User: A methionine in a loop of my target, a DUF1801 domain-containing protein from Bacteroidota, meets two helices of a 94-residue minibinder.
Target sequence: MKANTIKIITVDDYIATQPFEKREMLEQLRSIIQSTVPKASEGISYMLPTYKQDGHLVGFGVNKKGCSFYCMNPKIADQLPEEFKNLKWSASTIHFTLDEKLPVTILKKIIRFRVKENAQRAVSKSLKTKKK
Starting binder: NKEDKRKKALAELDILIDPLENIASMLKRYGKLSYKALKVLQKYVNEFEKKFNKIKKAAKENDVVDKKIEKRFKEIEKLIKDNKKELEKRIKKH

Computed backbone of the complex, before any changes:
Amino acid sequence: MKANTIKIITVDDYIATQPFEKREMLEQLRSIIQSTVPKASEGISYMLPTYKQDGHLVGFGVNKKGCSFYCMNPKIADQLPEEFKNLKWSASTIHFTLDEKLPVTILKKIIRFRVKENAQRAVSKSLKTKKK
Amino acid sequence: NKEDKRKKALAELDILIDPLENIASMLKRYGKLSYKALKVLQKYVNEFEKKFNKIKKAAKENDVVDKKIEKRFKEIEKLIKDNKKELEKRIKKH
């Protein structure tokens, strides 16, 4: 095991440091994000896989019972339709246990919602600076 | 508003818990870590502590600390304390 020299720079590095039984779900979360937003920048922020497009977009990681999906908008659950509220939310984080099947279509819709939010926020900021 | 500030505090605290628990897990799983690896983990714990202190200060100033947030404070404080103690112990043995 190459954990003797821990250096977590890439998402590959992050996944390689995790328990074997969690790695399949981590790669599934990574694939869902990459296929939905192929132009987003993939990286590590504060030891967590994160994706950026017009700012912080989404991320994922491990938790005690499985994996987490980070929506990075504190009010996301209030802004989504009712069918999205059945997920295991804690603020803007969705928790999954390893025995669950990931809700791929739902996660993609959440990611696309976040893309629109970031884009709208970026346009609003640009218009304010041009007015001055 | 106060509810928006409470949701923000909870979201920020939840994001800190997972990497702090991951560091604790790494320390349990890897019995032999290099001095360099231990110092990297120590830097992460110190950075998370600084971020936590800012979140805690902001939550108190905004008067949004409820029982749920206090529970998260205690969880994060314990994780930071335990990680620091284990890291200091292992670094001292090198």
């Amino acid at each position: 095991m190459k954990a003797n020299t821990i250096k977590i720079i890439t998402v590959d590095d992050y996944i390689a440091t995790q328990p074997f039984e969690k790695r399949e779900m981590l790669e599934q979360l990574r694939s869902i994000i990459q296929s939905t937003v192929p132009k987003a920048s993939e990286g590590i922020s504060y030891m967590l896989p994160t994706y950026k497009q017009d700012g912080h977009l989404v991320g994922f990681g491990v938790n005690k019972k499985g994996c987490s999906f980070y929506c990075m908008n504190p009010k996301i659950a209030d802004q989504l339709p009712e069918e999205f509220k059945n997920l295991k939310w804690s603020a803007s984080t969705i928790h999954f246990t390893l025995d669950e099947k990931l809700p791929v279509t739902i996660l993609k819709k959440i990611i696309r919602f976040r893309v629109k939010e970031n884009a709208q926020r970026a346009v609003s900021k640009s218009l304010k600076t041009k007015k001055k | 508003n106060k509810e928006d500030k409470r949701k923000k505090a909870l979201a920020e605290l939840d994001i800190l818990i997972d990497p702090l628990e991951n560091i604790a897990s790494m320390l349990k799983r890897y019995g032999k870590l290099s001095y360099k690896a231990l110092k990297v983990l120590q830097k992460y714990v110190n950075e998370f502590e600084k971020k936590f202190n800012k979140i805690k200060k902001a939550a108190k100033e905004n008067d949004v600390v409820d029982k749920k947030i206090e529970k998260r404070f205690k969880e994060i404080e314990k994780l930071i304390k335990d990680n620091k103690k284990e890291l200091e112990k292992r670094i001292k043995k090198h």
How do they fit together?

Reply: That methionine is the target's M47, beside Y46. The binder's first helix runs across the site, while the following loop and second helix meet target N4 to I6. All structures and binding effects here are computed, not measured. Each trial alters the best binder so far, the working design.

User: Does D4Q/D14Y/E47W/F48L improve or worsen binding?

Reply: It worsens predicted binding greatly, leaving no reliable pose. Binder D4 had a salt bridge to target K75, D14 a hydrogen bond to target S90, and F48 rested against target Y46 and M47. Disturbing all three may be too much, but no substitution can be singled out.

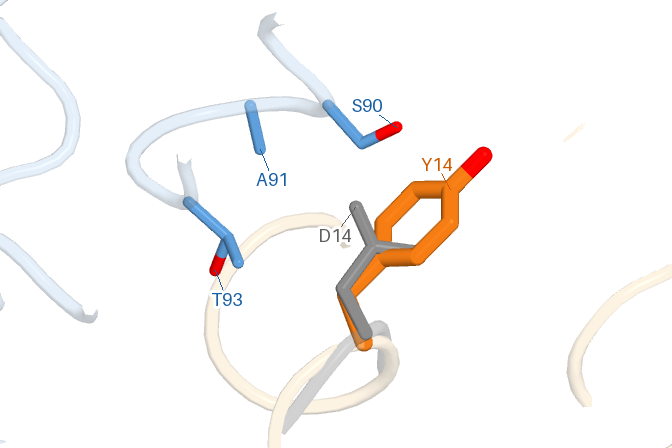
D14Y by target S90, A91 and T93, with the old side chain gray, the new orange and target residues blue. These views use one predicted model apiece and draw its polar contacts as dashes; the text counts only contacts that most of the models share.

User: Is the interaction likely to be reinforced by L10H/E21A/I23V/A37V?

Reply: No, likely badly undermined. Alanine cannot keep binder E21's salt bridge to target K64. Binder V23 and V37 still reach the target, but I15 leaves target Y70 and M26 leaves target T17 and M47, suggesting a looser first helix.

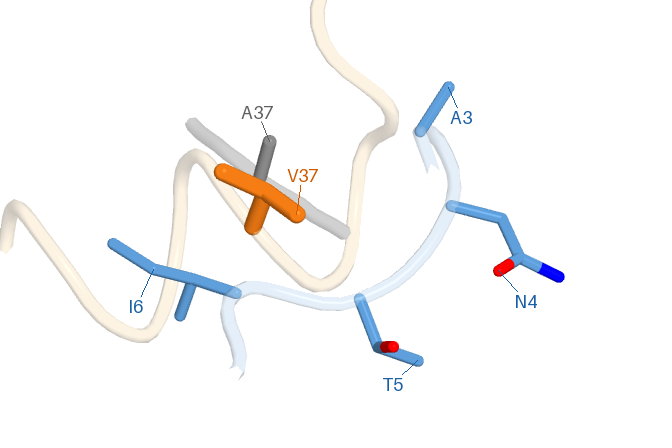
A37V with target A3, N4, T5 and I6.

User: Categorise L33M: affinity-enhancing, affinity-reducing or affinity-neutral.

Reply: Affinity-neutral, as modelled. In the binder's loop, methionine covers target I6 as leucine did, although binder A37 slips off target T5. Either hydrophobic side chain seems adequate.

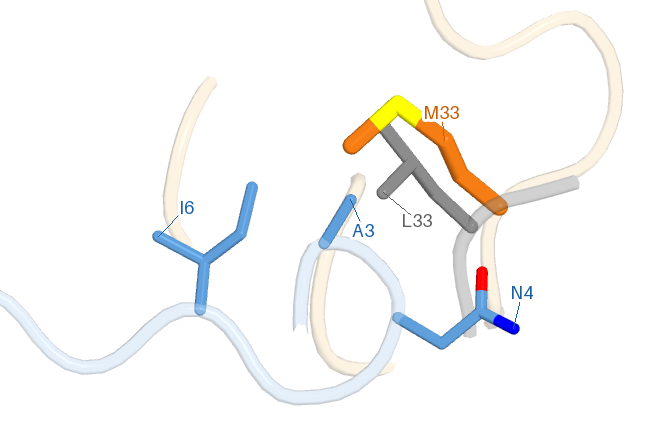
L33M beside target A3, N4 and I6.

User: Would K8F/D18E/A37G/Y44L count as affinity-maturing?

Reply: No, predicted affinity erodes sharply, and the binder has no dependable placement. Its D18 hydrogen-bonded to S68 and Y70 on a target strand, and longer glutamate may overshoot them. The other substitutions alter contacts with target P74, I6 and M47, so the cause stays open.

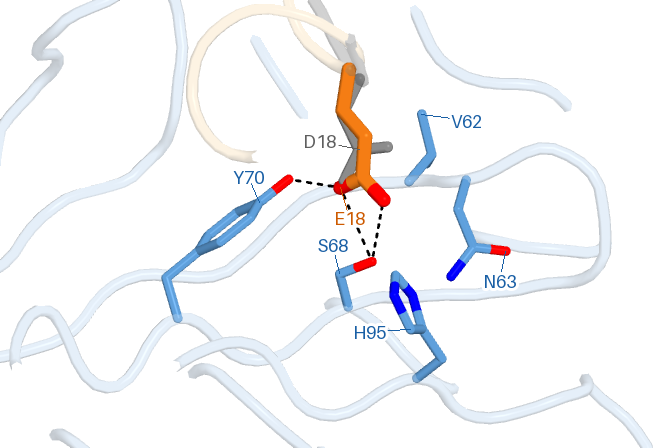
D18E near target V62, N63, S68, Y70 and H95.

User: Is binding better or worse with A11V/D14N/L41F/Y44L?

Reply: Much worse in the prediction, with no trustworthy pose. Binder A11 grazed target A91 and S92, and L41 lay against target I6. Larger replacements could crowd those spots, though the partners of target S90 and M47 change too.

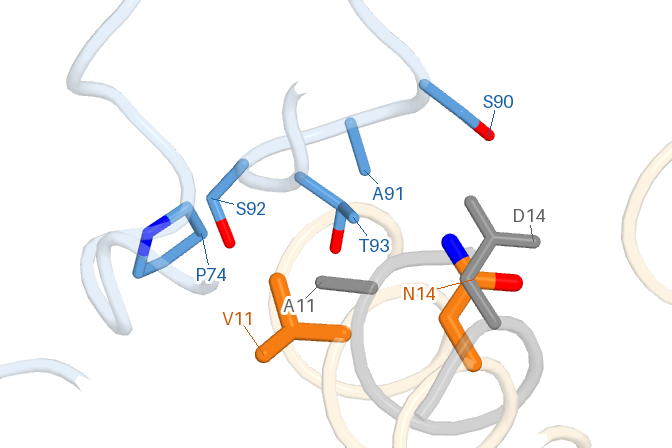
A11V and D14N with target P74, S90, A91, S92 and T93.

User: Should A37S reinforce the interaction?

Reply: Yes, it is likely reinforced, and this becomes the working design. Alanine in the binder's second helix simply touched target T5 and I6. Serine hydrogen-bonds to the I6 backbone, and binder M26 reaches I6 too. That apparently outweighs losing binder E21's salt bridge and one S34 hydrogen bond to target N4.

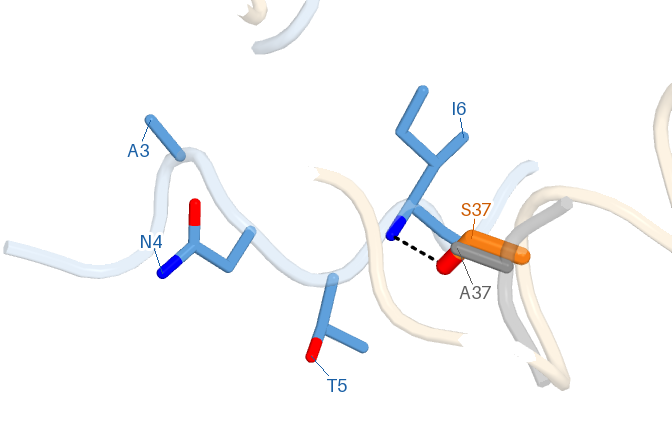
A37S alongside target A3, N4, T5 and I6.

User: How would you categorise D4H/E21Q/I23V/Y44F?

Reply: Strongly affinity-reducing, by prediction. Binder H4 touches target K75 but lacks aspartate's salt bridge, a plausible cost. Binder V23 and F44 retain contact with target M47, and position 21 was already marginal, so the contacts explain little else.

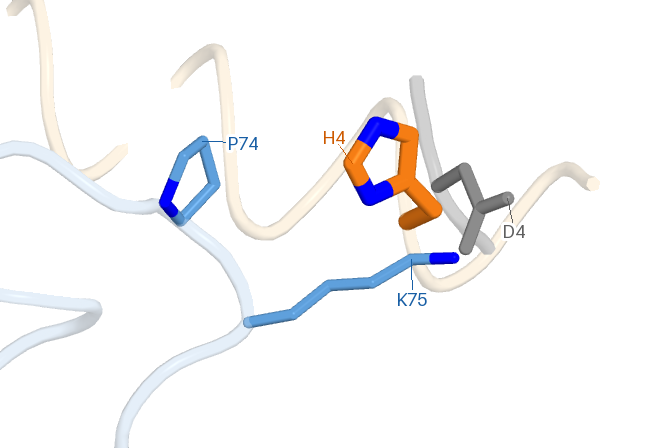
D4H next to target P74 and K75.

User: Does K7H/A11V/P19A/Y30F mature affinity?

Reply: No, computed affinity erodes. Binder position 7 trades a salt bridge with target D78 for a hydrogen bond to the target P74 backbone. Binder V11 shifts from P74 to target S92, and A19 loses proline's snug fit against target M47 and L48. The new contacts seemingly fail to compensate.

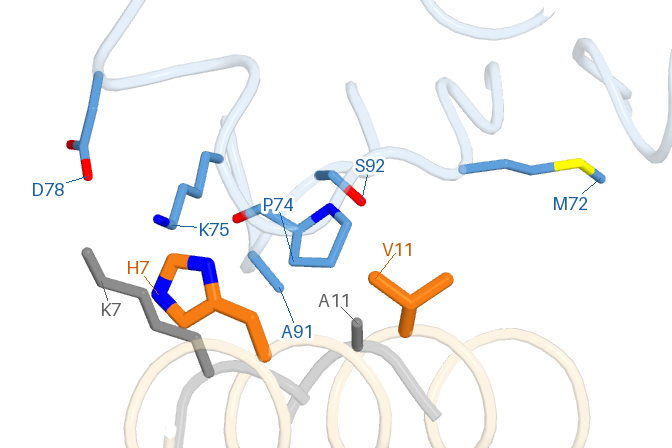
K7H and A11V among target M72, P74, K75, D78, A91 and S92.

User: Will P19S/M26L/L33I/Y44N help or hurt binding?

Reply: It helps predicted binding, and all four substitutions join the working design. Unlike proline, binder S19 can donate a hydrogen bond, and it finds the target Y46 backbone. Binder L26 and I33 narrow their contacts to target I6, N44 still meets target M47, and N22 gains a hydrogen bond to target Q18. Credit belongs to the set.

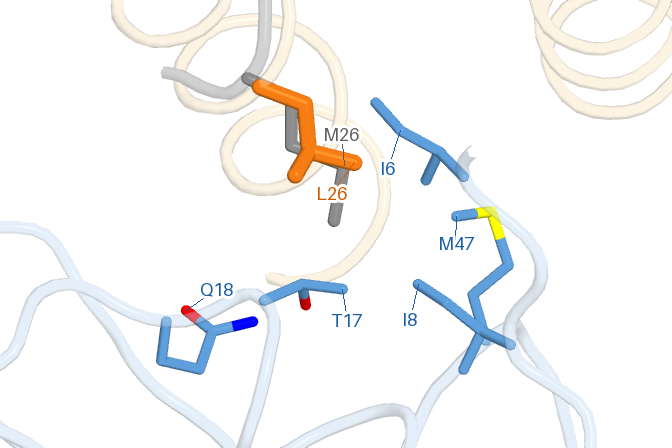
M26L with target I6, I8, T17, Q18 and M47.

User: Is D14P/D18S/L26E/I33M likely to strengthen the interaction?

Reply: No, likely severely weakened, and the pose changes. The binder's aspartates lose their hydrogen bonds to target S90, S68 and Y70, while positions 26 and 33 leave target I6. Proline may distort the helix, and glutamate is a poor chemical match for isoleucine.

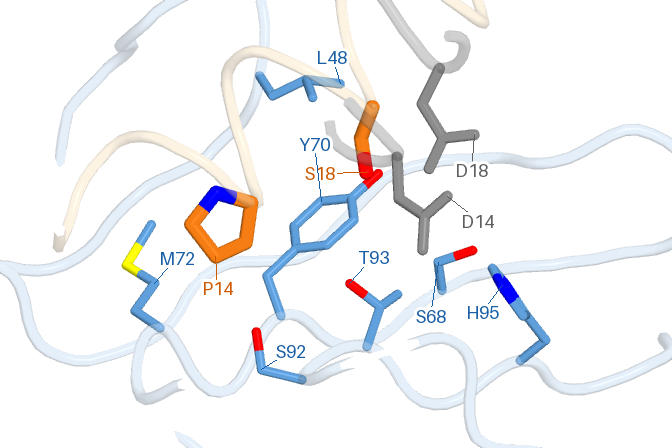
D18S and D14P near target L48, S68, Y70, M72, S92, T93 and H95.

User: Which category fits N22D?

Reply: Affinity-reducing, with a large predicted loss. Both binder side chains hydrogen-bond to target Q18, so the contacts do not explain it. Perhaps a negative charge is costly here, close to binder D18 and E21.

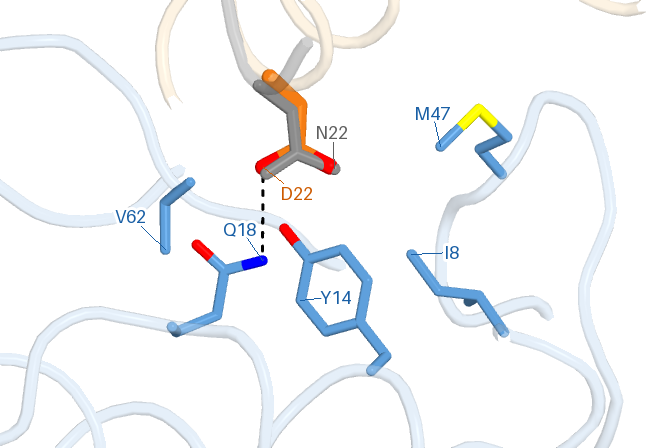
N22D amid target I8, Y14, Q18, M47 and V62.

User: Would D14G/S19L/Y30Q/R72S be an affinity-maturing change?

Reply: No, modelled affinity falls steeply and no convincing pose emerges. Binder D14 and R72 both hydrogen-bonded to target S90, and both are cut short. Leucine cannot supply serine's bond to target Y46, and glutamine removes the ring beside target I6. Any could contribute.

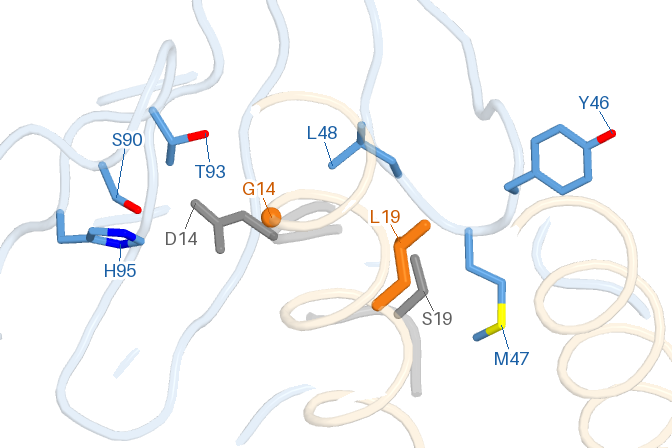
S19L and D14G with target Y46, M47, L48, S90, T93 and H95.

User: Does binding improve or worsen with I15M/E21K/K32N/I33Y?

Reply: It is predicted to worsen greatly. Binder K21 loses target K64, possibly through like-charge repulsion. Binder M15 and Y33 touch more residues, yet the hydrogen bonds to target S68 and Q18 vanish, and binder Y30 leaves target I6. Extra bulk may displace useful contacts.

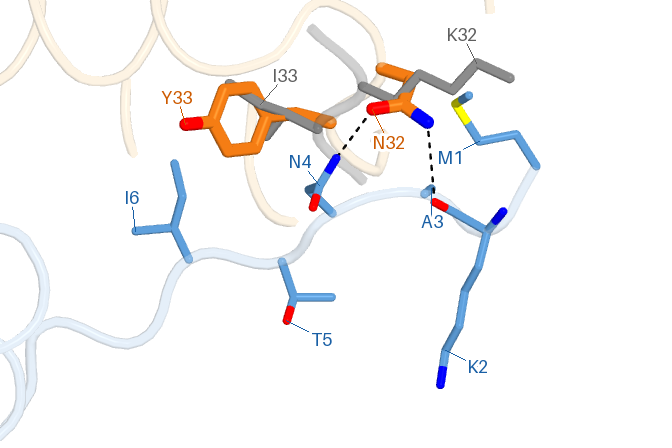
K32N and I33Y by target M1 through I6, with the old binder laid onto the new pose.

User: Is the interaction reinforced by E12D/Y30F/F52Y/E88K?

Reply: No, likely left as is. Binder positions 12, 52 and 88 have no lasting target contact before or after. Binder F30 meets target N4 and I6 as tyrosine did, suggesting the hydroxyl is dispensable.

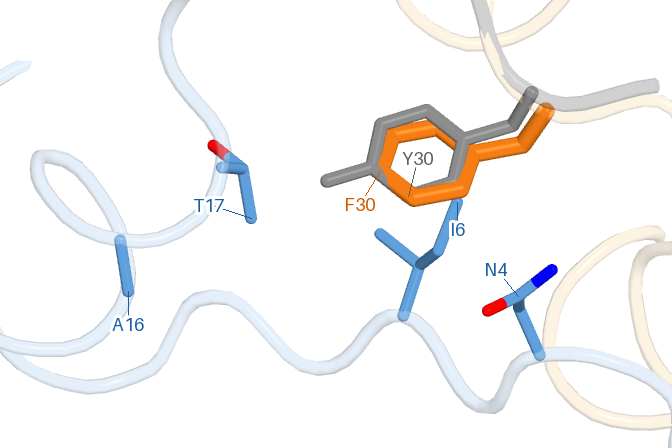
Y30F beside target N4, I6, A16 and T17.

User: Categorise S19A/Y30F/K32N/K51D.

Reply: Affinity-neutral in the prediction. Binder A19 loses the hydrogen bond to the target Y46 backbone, while D51 gains one to Y46, perhaps offsetting it. Binder F30 keeps its contacts, and N32 holds target N4 through its own backbone, as lysine did.

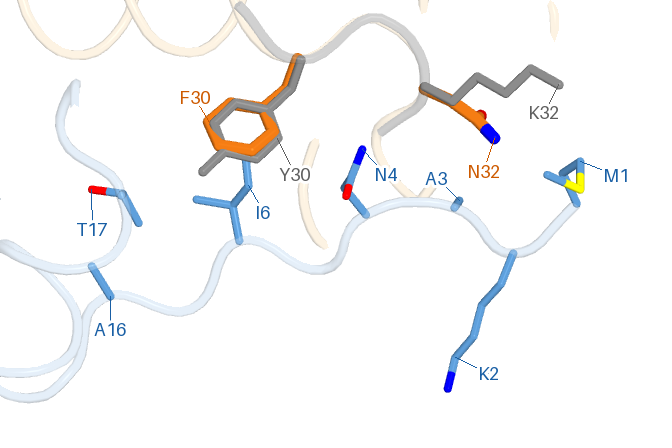
K32N and Y30F with target M1, K2, A3, N4, I6, A16 and T17.

User: Would A11S/L20F/K32G/E47K mature affinity?

Reply: Yes, predicted affinity matures, and this becomes the working design. Binder S11 hydrogen-bonds to target S92, which alanine only brushed, and K47 reaches target Y46, which glutamate did not. Binder G32 gives up target A3 but keeps the backbone bonds to N4, while F20 stays off the target. The new contacts may explain the gain, though neither is isolated.

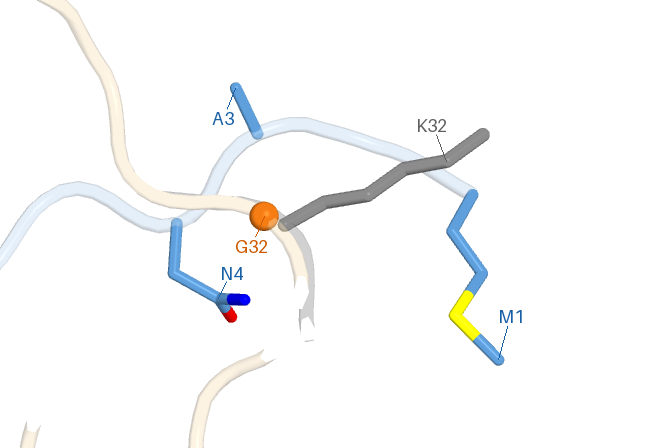
K32G near target M1, A3 and N4.

User: Does D14N improve or worsen binding?

Reply: Neither; predicted binding looks unchanged. Binder N14 keeps the hydrogen bond to target S90 and adds one to its backbone. The position apparently needs no charge, which hints that other substitutions drove the earlier loss involving D14N. The working design keeps aspartate.

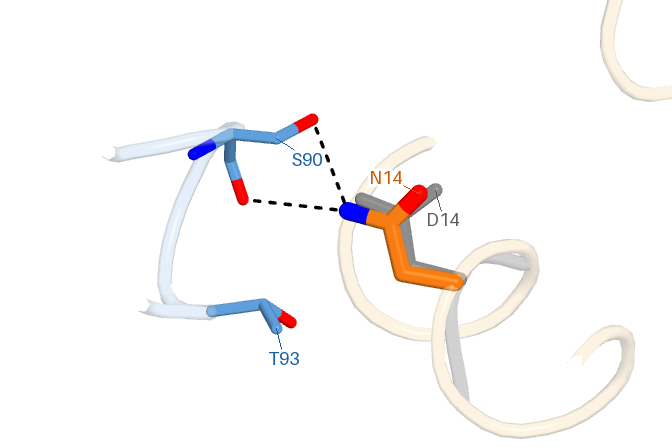
D14N beside target S90 and T93.

User: Which design is best overall, and what does this target want?

Reply: The best carries A37S, P19S/M26L/L33I/Y44N and A11S/L20F/K32G/E47K. It is predicted to bind far better than the start, with a confidently modelled interface.
Final binder: NKEDKRKKALSELDILIDSFENIASLLKRYGGISYKSLKVLQKNVNKFEKKFNKIKKAAKENDVVDKKIEKRFKEIEKLIKDNKKELEKRIKKH

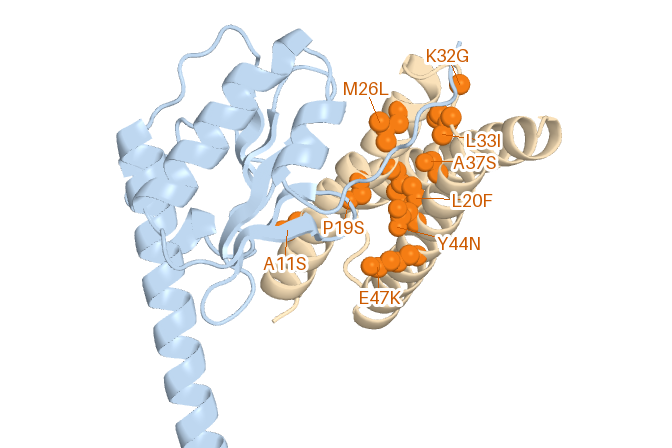
The whole final complex, with the target pale blue, the binder pale orange and side chains differing from the start as orange spheres.

Reply: The predictions favor small hydrogen-bonding side chains at binder positions 37, 11 and 19, facing the target's I6 backbone, S92 and Y46 backbone. Only S37 is supported by a single substitution, and alanine can serve at 19 in one combination.

They favor hydrophobic cover for target I6 from binder positions 26, 30 and 33, and for target M47 from 23, 41 and 48. Binder N44 also meets M47, and K47 lies against target Y46. Binder positions 32 and 34 hold target N4 through their backbones, with lysine, asparagine or glycine tolerated at 32.

Along the first helix, they favor neutral N22 facing target Q18, aspartate or asparagine at 14 facing target S90, and D18 facing target S68 and Y70. Binder D4 and K7 complement the charges of target K75 and D78.

The clearest thing to avoid is aspartate at binder position 22. Evidence from combined substitutions also argues against breaking those two salt bridges, replacing D18, putting proline or glycine at 14, or placing an acid beside target I6.